# Editing a nanobody against a DUF2442 protein

The target was a DUF2442 domain-containing protein from Chromatiaceae.

Target sequence: MDWDVKEAHVLEHGCIYVKFADGLEGKVRFQPTAYRGVFAKLRDPAEFNKLMVNGYFVTWPGELDLAPDAMHEQIEQSGEWIIH

Starting nanobody, numbered sequentially along the chain: QVQLQESGGGLVQAGGSLRLSCAASGHTFGITAMGWFRQAPGKEREFVGAISNWRGRTSYADSVKDRFTISRDNAKNTVYLEMNNLKPEDTAVYYCAAPIIGMSSLEYPDGYIYWGQGTQVTVSS

Predicted complex (target, then binder):
């Protein structure tokens, strides 16, 4: 799929770089309010740094997934996805 | 925003089968998983099972595994719960749920923020 994530890495706590199969690239940025529910553990930089990519989407241990289609849509529109 | 609507509930005899549907509408782009929960009178809402959109993985509560099957029709934004060999203890209101758009976890109710109205399943002995 065009929105398959091929590369991702942490730029700083709360911010990651991503590159898609269709060549689109950009950033995902967590606002403080995004650290809630099962994602609250990512407020810890050590947990945030455990970011993984499986060639399809971005994930953290515990199956904390980011939707690649929503990510692609936001980055295509504005260069980054700001998660609140 | 996402709206979820369950259907297919009803009265069924023990040993019977029933299929529930959960249709998602609204802005459904970014839904990463759909979960099924149930609540019997006087009991807390309990996890039944879930399906991940991109992993293709299903997870089930021990009490329903091997009897219940979850599937998804991505073209229709619809998830199904096929319930076989139903027992009186399966009697409950069944809810479907979806997580915060773009972010997911399968088994925990606090990861799900969109909920349907529920559909009653009654299994008679």
């Amino acid at each position: 799929m065009d929105w398959d994530v091929k590369e991702a890495h942490v730029l700083e706590h709360g911010c990651i770089y991503v590159k898609f199969a269709d060549g689109l690239e950009g950033k995902v940025r967590f606002q403080p309010t995004a650290y809630r529910g099962v994602f609250a553990k990512l407020r810890d930089p050590a947990e945030f740094n455990k970011l993984m990519v499986n060639g399809y989407f971005v994930t953290w241990p515990g199956e904390l997934d980011l939707a690649p289609d929503a990510m692609h849509e936001q980055i295509e529109q504005s260069g980054e996805w700001i998660i609140h | 925003q996402v709206q979820l609507q369950e259907s297919g509930g009803g009265l069924v005899q023990a040993g019977g089968s029933l299929r529930l549907s959960c249709a998602a509408s609204g802005h459904t782009f970014g839904i990463t998983a759909m979960g099924w929960f149930r609540q019997a009178p006087g009991k807390e809402r309990e996890f039944v099972g879930a399906i991940s959109n991109w992993r293709g993985r299903t997870s089930y509560a021990d009490s329903v595994k091997d009897r219940f099957t979850i599937s998804r029709d991505n073209a229709k934004n619809t998830v199904y719960l096929e319930m076989n060999n139903l027992k009186p203890e399966d009697t409950a209101v069944y809810y479907c749920a979806a997580p915060i758009i773009g972010m997911s976890s399968l088994e925990y109710p606090d990861g799900y923020i969109y909920w349907g109205q529920g559909t009653q399943v009654t299994v008679s002995s």

All structures and binding effects described here were predicted by computation, and none was measured in an experiment.

## 1. S104→I and S105→A

The first candidate changed two serines in the binder's CDR3 loop. S104 had grazed target E63 and L64, and S105 had grazed target V38.

Predicted affinity increased, and this became the working design. The binder shifted: I104 made a backbone-to-backbone hydrogen bond with target D65, and A105 lay lightly against target V38, F39, E63 and L64. Binder F29 and G30 lost contacts, while E107 approached the like-charged target E63. The new backbone pairing may have outweighed those costs.

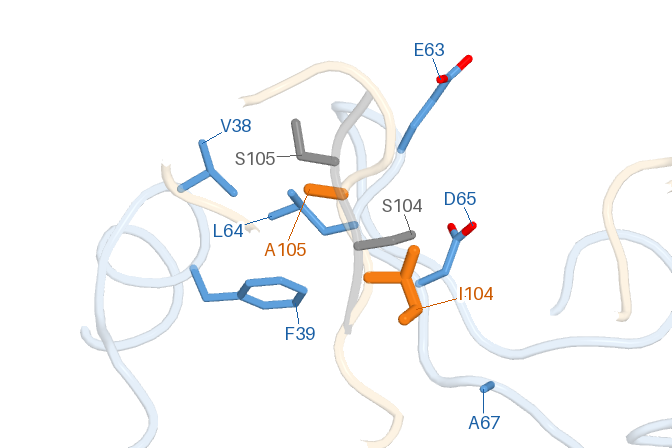
S104→I and S105→A near target V38, L64 and D65, with old side chains gray, new ones orange and target residues blue. The close-ups each come from a single predicted structure, whose polar contacts are dashed; only those that persist from model to model count as bonds in the text.

## 2. G102→F and I104→K

Both binder residues had bonded backbone to backbone, G102 with target A67 and I104 with target D65. Computed binding went down sharply, and the candidate could not be placed reliably. A ring replacing glycine, or a charge replacing isoleucine, may have disturbed that close pairing.

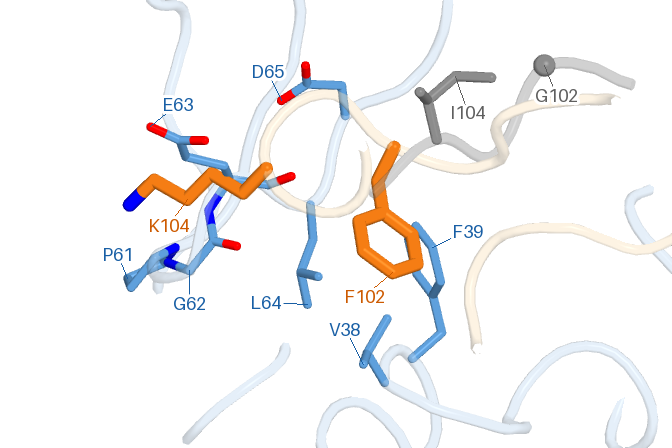
G102→F and I104→K overlaid on the earlier pose, near target F39, E63 and D65.

## 3. T32→I and I104→L

Binder T32, in CDR1, had brushed target A67, D69 and A70, while I104 paired with target D65. Predicted affinity decreased. Yet I32 rested against A67 and L104 kept the backbone bond, so the contacts did not explain the loss.

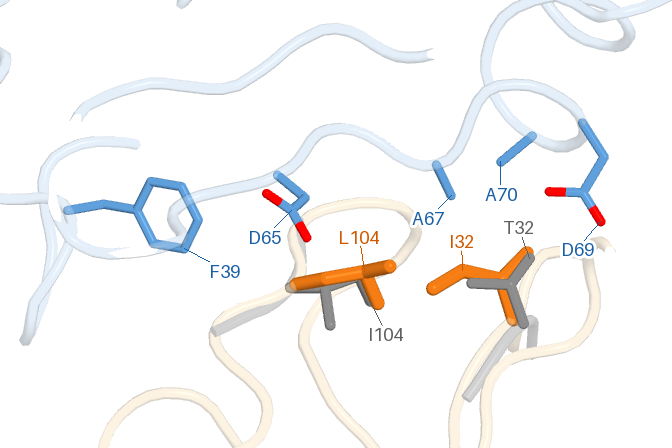
T32→I and I104→L with target F39, D65, A67 and D69.

## 4. F29→A and T32→V

Binder F29 had only skimmed target E73, and T32 had sat loosely by target A67, D69 and A70. Computed binding held about level, and the edits were not kept. A29 made no lasting contact, while V32 leaned on A67 and D69. The ring at 29 seemed dispensable in this pose.

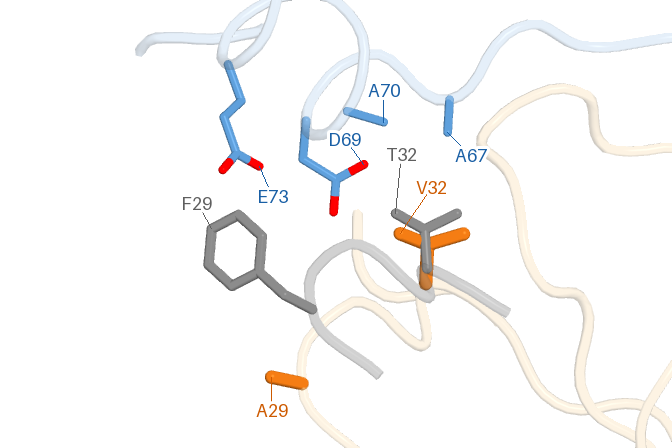
F29→A and T32→V beside target A67, D69, A70 and E73.

## 5. T32→K and Y108→D

Next came two charges, replacing binder T32, near target A67 and D69, and Y108, which lay against target V38. Predicted affinity decreased, and no dependable pose emerged. Aspartate would be a poor substitute for a ring covering valine, though either edit could have been responsible.

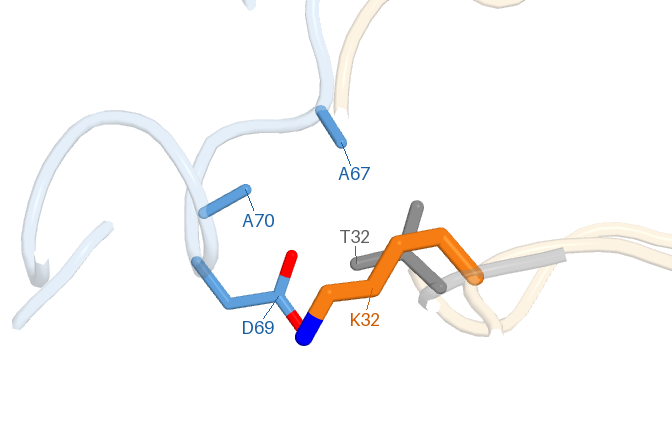
T32→K with target A67, D69 and A70.

## 6. F29→W, R55→Y and G102→I

Binder R55, in CDR2, had formed a salt bridge with target D65, a backbone hydrogen bond to Y56, and contacts with F57 and E63. Binder F29 had grazed target E73, and G102 had paired with target A67.

Computed binding went down a long way, leaving the pose uncertain. Losing the salt bridge and crowding the glycine site were both plausible causes.

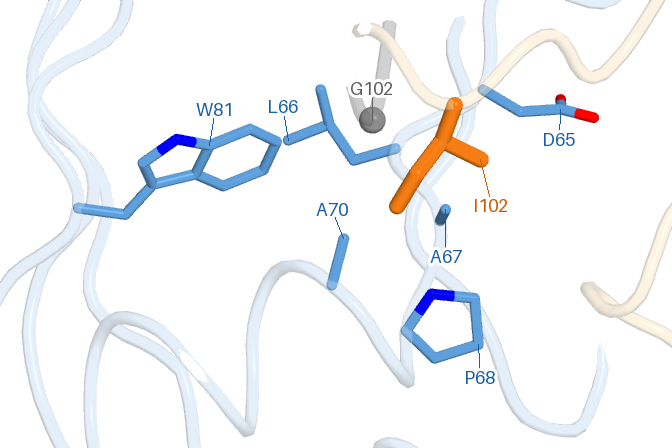
G102→I overlaid on the earlier pose, near target L66, A67 and W81.

## 7. R55→H and G102→I

This candidate left binder F29 alone and changed the partners of target D65 and A67, with histidine now at 55. The decrease in predicted affinity was again large, with no trustworthy pose. Histidine, shorter and mostly neutral, was unlikely to replace arginine's bridge, but the shared G102→I could have explained both results.

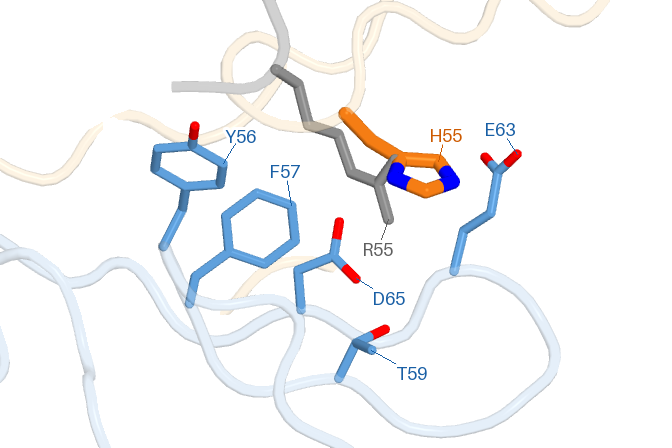
R55→H among target Y56, F57, E63 and D65.

## 8. F29→Y and I100→Q

Binder F29 and I100 had made glancing contacts with target E73 and R36, respectively. Predicted affinity was essentially unchanged, and the working design stayed as it was. Neither new residue touched the target consistently, suggesting that both positions were peripheral.

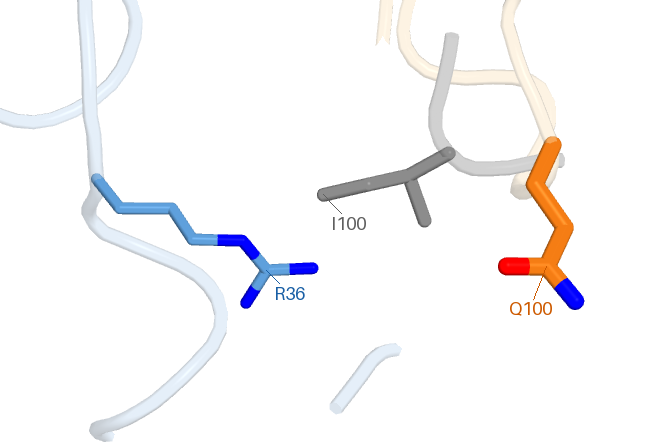
I100→Q beside target R36.

## 9. I101→G and A105→I

Here one binder residue shrank and another grew. I101 had brushed target A70 and W81, and A105 had sat by target V38, F39, E63 and L64. Computed binding went down steeply. Without a reliable pose, two readings remained: isoleucine was too large for alanine's place, or glycine loosened the loop.

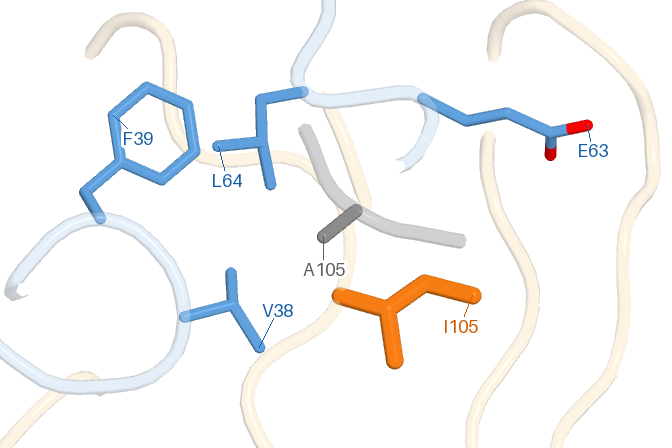
A105→I among target V38, F39, E63 and L64.

## 10. G102→S and I113→L

Binder G102 had held its backbone bond to target A67, whereas I113 had no regular target partner. Predicted affinity decreased greatly, and the binder's placement became uncertain. Since the edit at 113 was conservative, the likelier inference was that even serine was too much at 102.

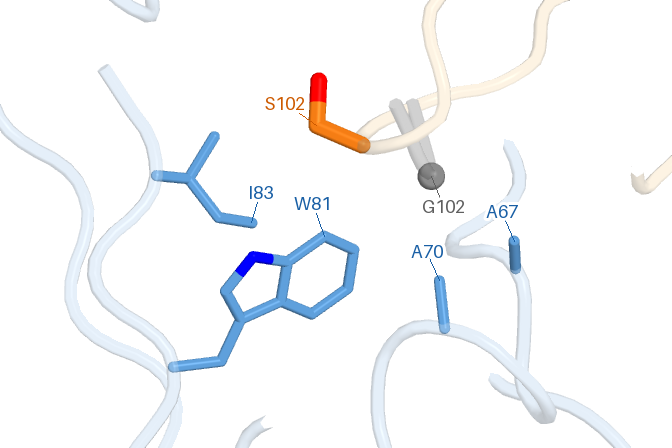
G102→S near target A67, A70, W81 and I83.

## 11. R55→K, A105→L and D110→F

In the working design, R55 bridged to target D65, A105 bordered target V38 and F39, and D110 rested on target G37. With these edits, computed binding went down heavily, and no clear pose remained. The cause was not isolated, but a second loss with a bulkier residue at 105 suggested limited room there.

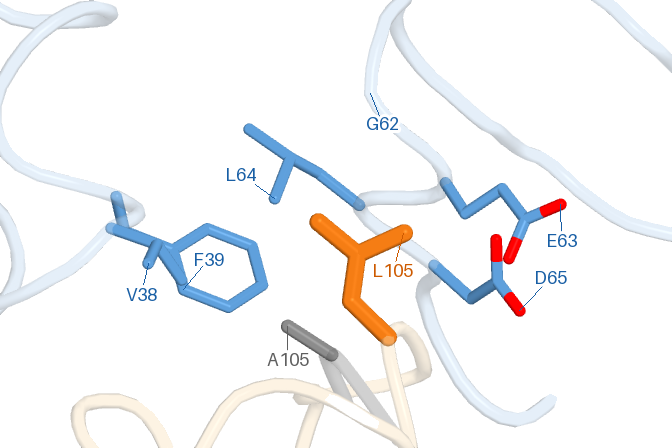
A105→L overlaid on the earlier pose, near target V38, F39 and L64.

## 12. G56→N and G102→V

Two binder glycines acquired side chains: G56, which had grazed target Y56, and G102, the partner of target A67. Predicted affinity decreased, and the pose was unresolved. Branched valine may have obstructed the close backbone approach that glycine allowed.

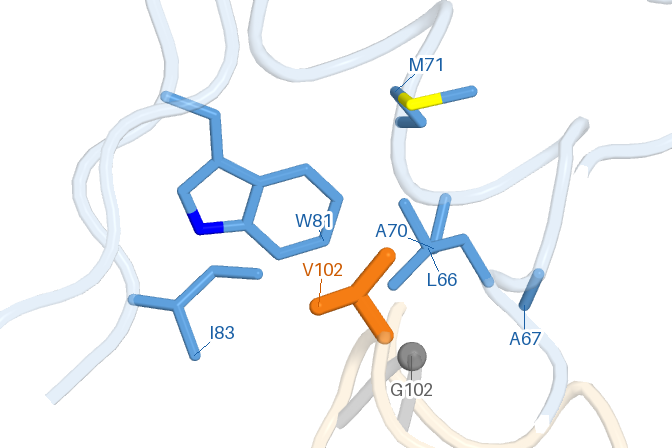
G102→V near target L66, A67, M71 and W81.

## 13. I101→G and G111→M

Binder I101 had lightly touched target A70 and W81, and G111 had just reached target V38.

Computed binding went up substantially, and both edits entered the working design. Neither new residue held a steady target contact, but binder R57 gained packing against target F57 and a salt bridge with D65. The benefit may have been indirect, through a change in loop shape. This also made A105→I the stronger suspect in candidate 9, which had shared I101→G.

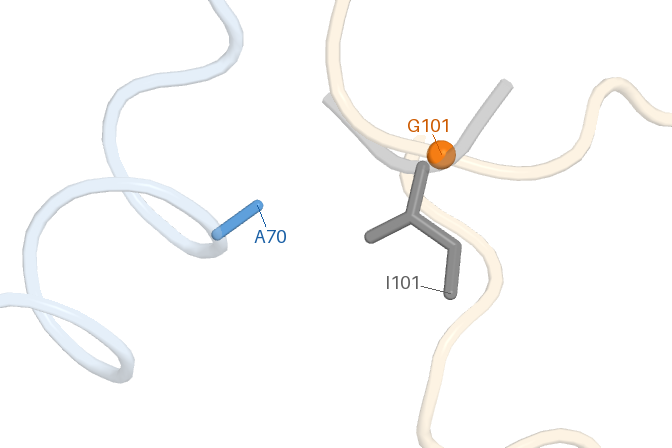
I101→G beside target A70.

## 14. G102→T and Y108→R

In the new working design, G102 still paired with target A67, and Y108 still covered target V38. Predicted affinity decreased sharply, with no credible pose. Every candidate replacing G102 had now lost ground, always alongside another edit. Here, putting a charge against valine may have added to the cost.

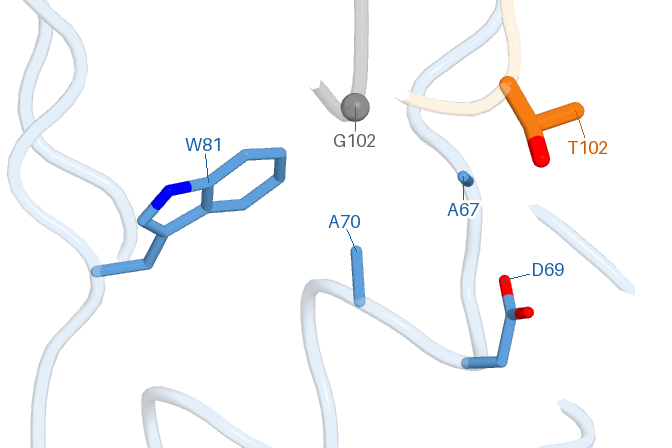
G102→T overlaid on the earlier pose, near target A67, D69 and W81.

## 15. R55→W and I104→W

By now, binder R55 bridged to target D4 and lay against target Y56, while I104 retained its bond to target D65. Computed binding went far down.

W104 kept that bond and pressed against target D65, A67 and P68, but W55 merely grazed target M1. Binder N53 lost its hydrogen bond to target D69, and W54 traded target A67 for W3. The added aromatic packing apparently could not repay the lost polar interactions.

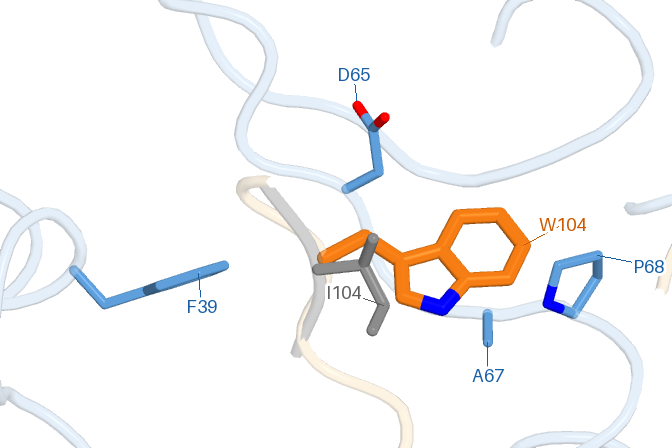
I104→W with target F39, D65, A67 and P68.

## 16. N53→Y and G56→Y

Binder N53 had hydrogen-bonded to target D69, and G56 had skimmed target N54, Y56 and F57. Predicted affinity decreased. Neither tyrosine found a stable partner, although binder F29 settled against target E73. Losing the compact amide's bond to D69 was a likely contributor.

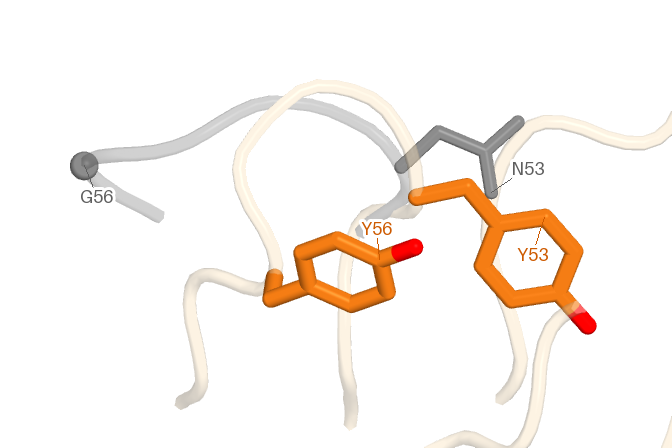
N53→Y and G56→Y, with the old binder overlaid on the new pose.

## 17. W54→Y and D110→E

Binder W54 had lain against target F57, D65, A67 and P68, while D110 no longer had a steady contact. Predicted affinity increased, making this the working design.

Y54 nestled against target W3, D4, Y56, P68 and D69, hydrogen-bonding to the backbones of W3 and D4 and to the D4 side chain. Binder E110 brushed target V38, M111 packed against that valine, and I104 gained contact with target A67. Tyrosine's ring and hydroxyl plausibly suited this partly polar site, although the two edits were not tested separately.

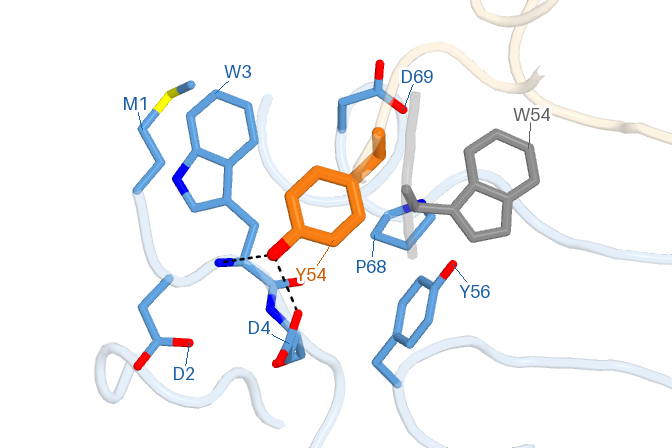
W54→Y among target W3, D4, Y56, P68 and D69.

## 18. T32→L, R57→L and Y108→N

Binder T32 had rested on target A67, and Y108 on target V38. Binder R57 had lain along target F57 while bridging to D65. Computed binding went down markedly, and the complex could not be modelled with confidence. Leucine could not preserve the salt bridge, and asparagine offered little nonpolar surface, so either may have mattered.

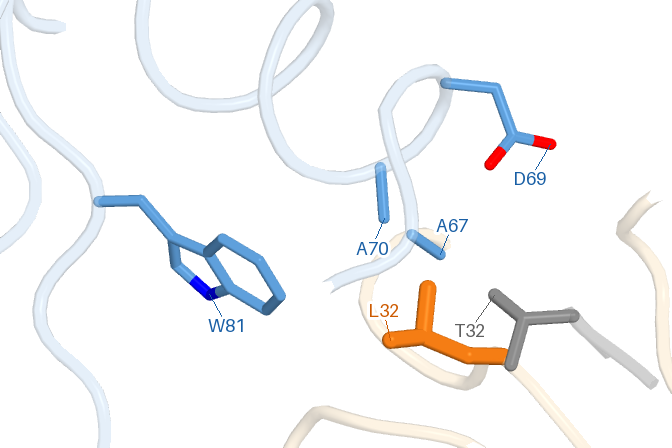
T32→L near target A67, D69, A70 and W81.

## 19. T32→K, S52→T and P99→I

Binder T32 had packed against target A67, while S52 and P99 had no persistent target contacts. Computed binding went up, and all three edits were kept.

K32 lay against target D69 and A70 and formed a salt bridge with D69, whereas T52 and I99 still lacked steady partners. The charge pair offered an explanation, though the other edits might have shaped the loops. Candidate 5 had also carried T32→K, so its loss probably reflected Y108→D or the earlier background.

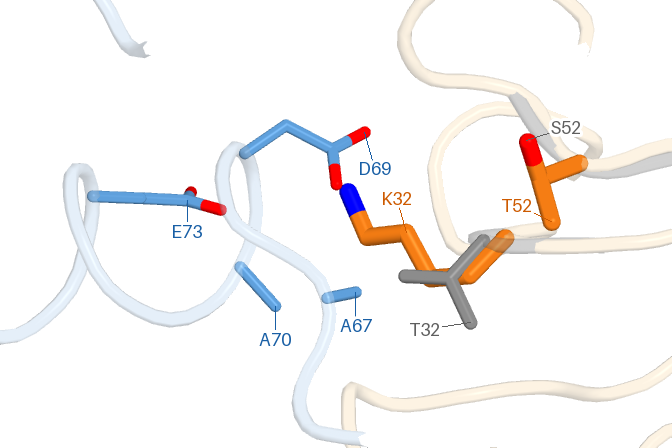
T32→K and S52→T with target A67, D69, A70 and E73.

## What the predictions favored

Candidate 19 was the best design overall, with a confidently modelled interface and predicted affinity far above the start. It carried T32→K, S52→T, W54→Y, P99→I, I101→G, S104→I, S105→A, D110→E and G111→M.

Final sequence: QVQLQESGGGLVQAGGSLRLSCAASGHTFGIKAMGWFRQAPGKEREFVGAITNYRGRTSYADSVKDRFTISRDNAKNTVYLEMNNLKPEDTAVYYCAAIIGGMIALEYPEMYIYWGQGTQVTVSS

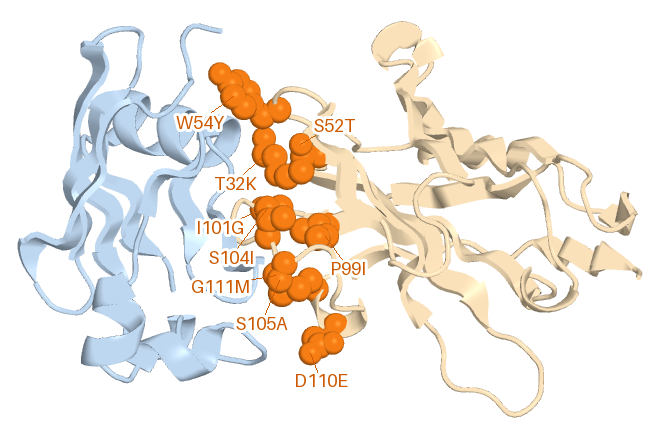
The final complex, with the target pale blue, the binder pale orange and side chains that differ from the start as orange spheres.

Because edits always came in groups, preferences at single positions remained inferences. The predictions favored a CDR3 that paired its backbone with target A67 and D65, using glycine at 102 and isoleucine at 104, followed by a small alanine at 105. Around that pairing they favored nonpolar cover: binder M103 on target F39 and I83, Y108 on target V38, and M111 on target V38 and F39.

For the target's aspartates, they favored positive partners: binder K32 for D69, R55 for D4 and R57 for D65. Binder N53 added a hydrogen bond to target D69, and Y54 combined ring packing with hydrogen bonds at the target's amino terminus.

Binder positions 29 and 100 appeared tolerant. The predictions argued against adding a side chain at 102, enlarging 105, replacing the ring at 108 with a charged or small polar group, and giving up the residues that met the target's aspartates.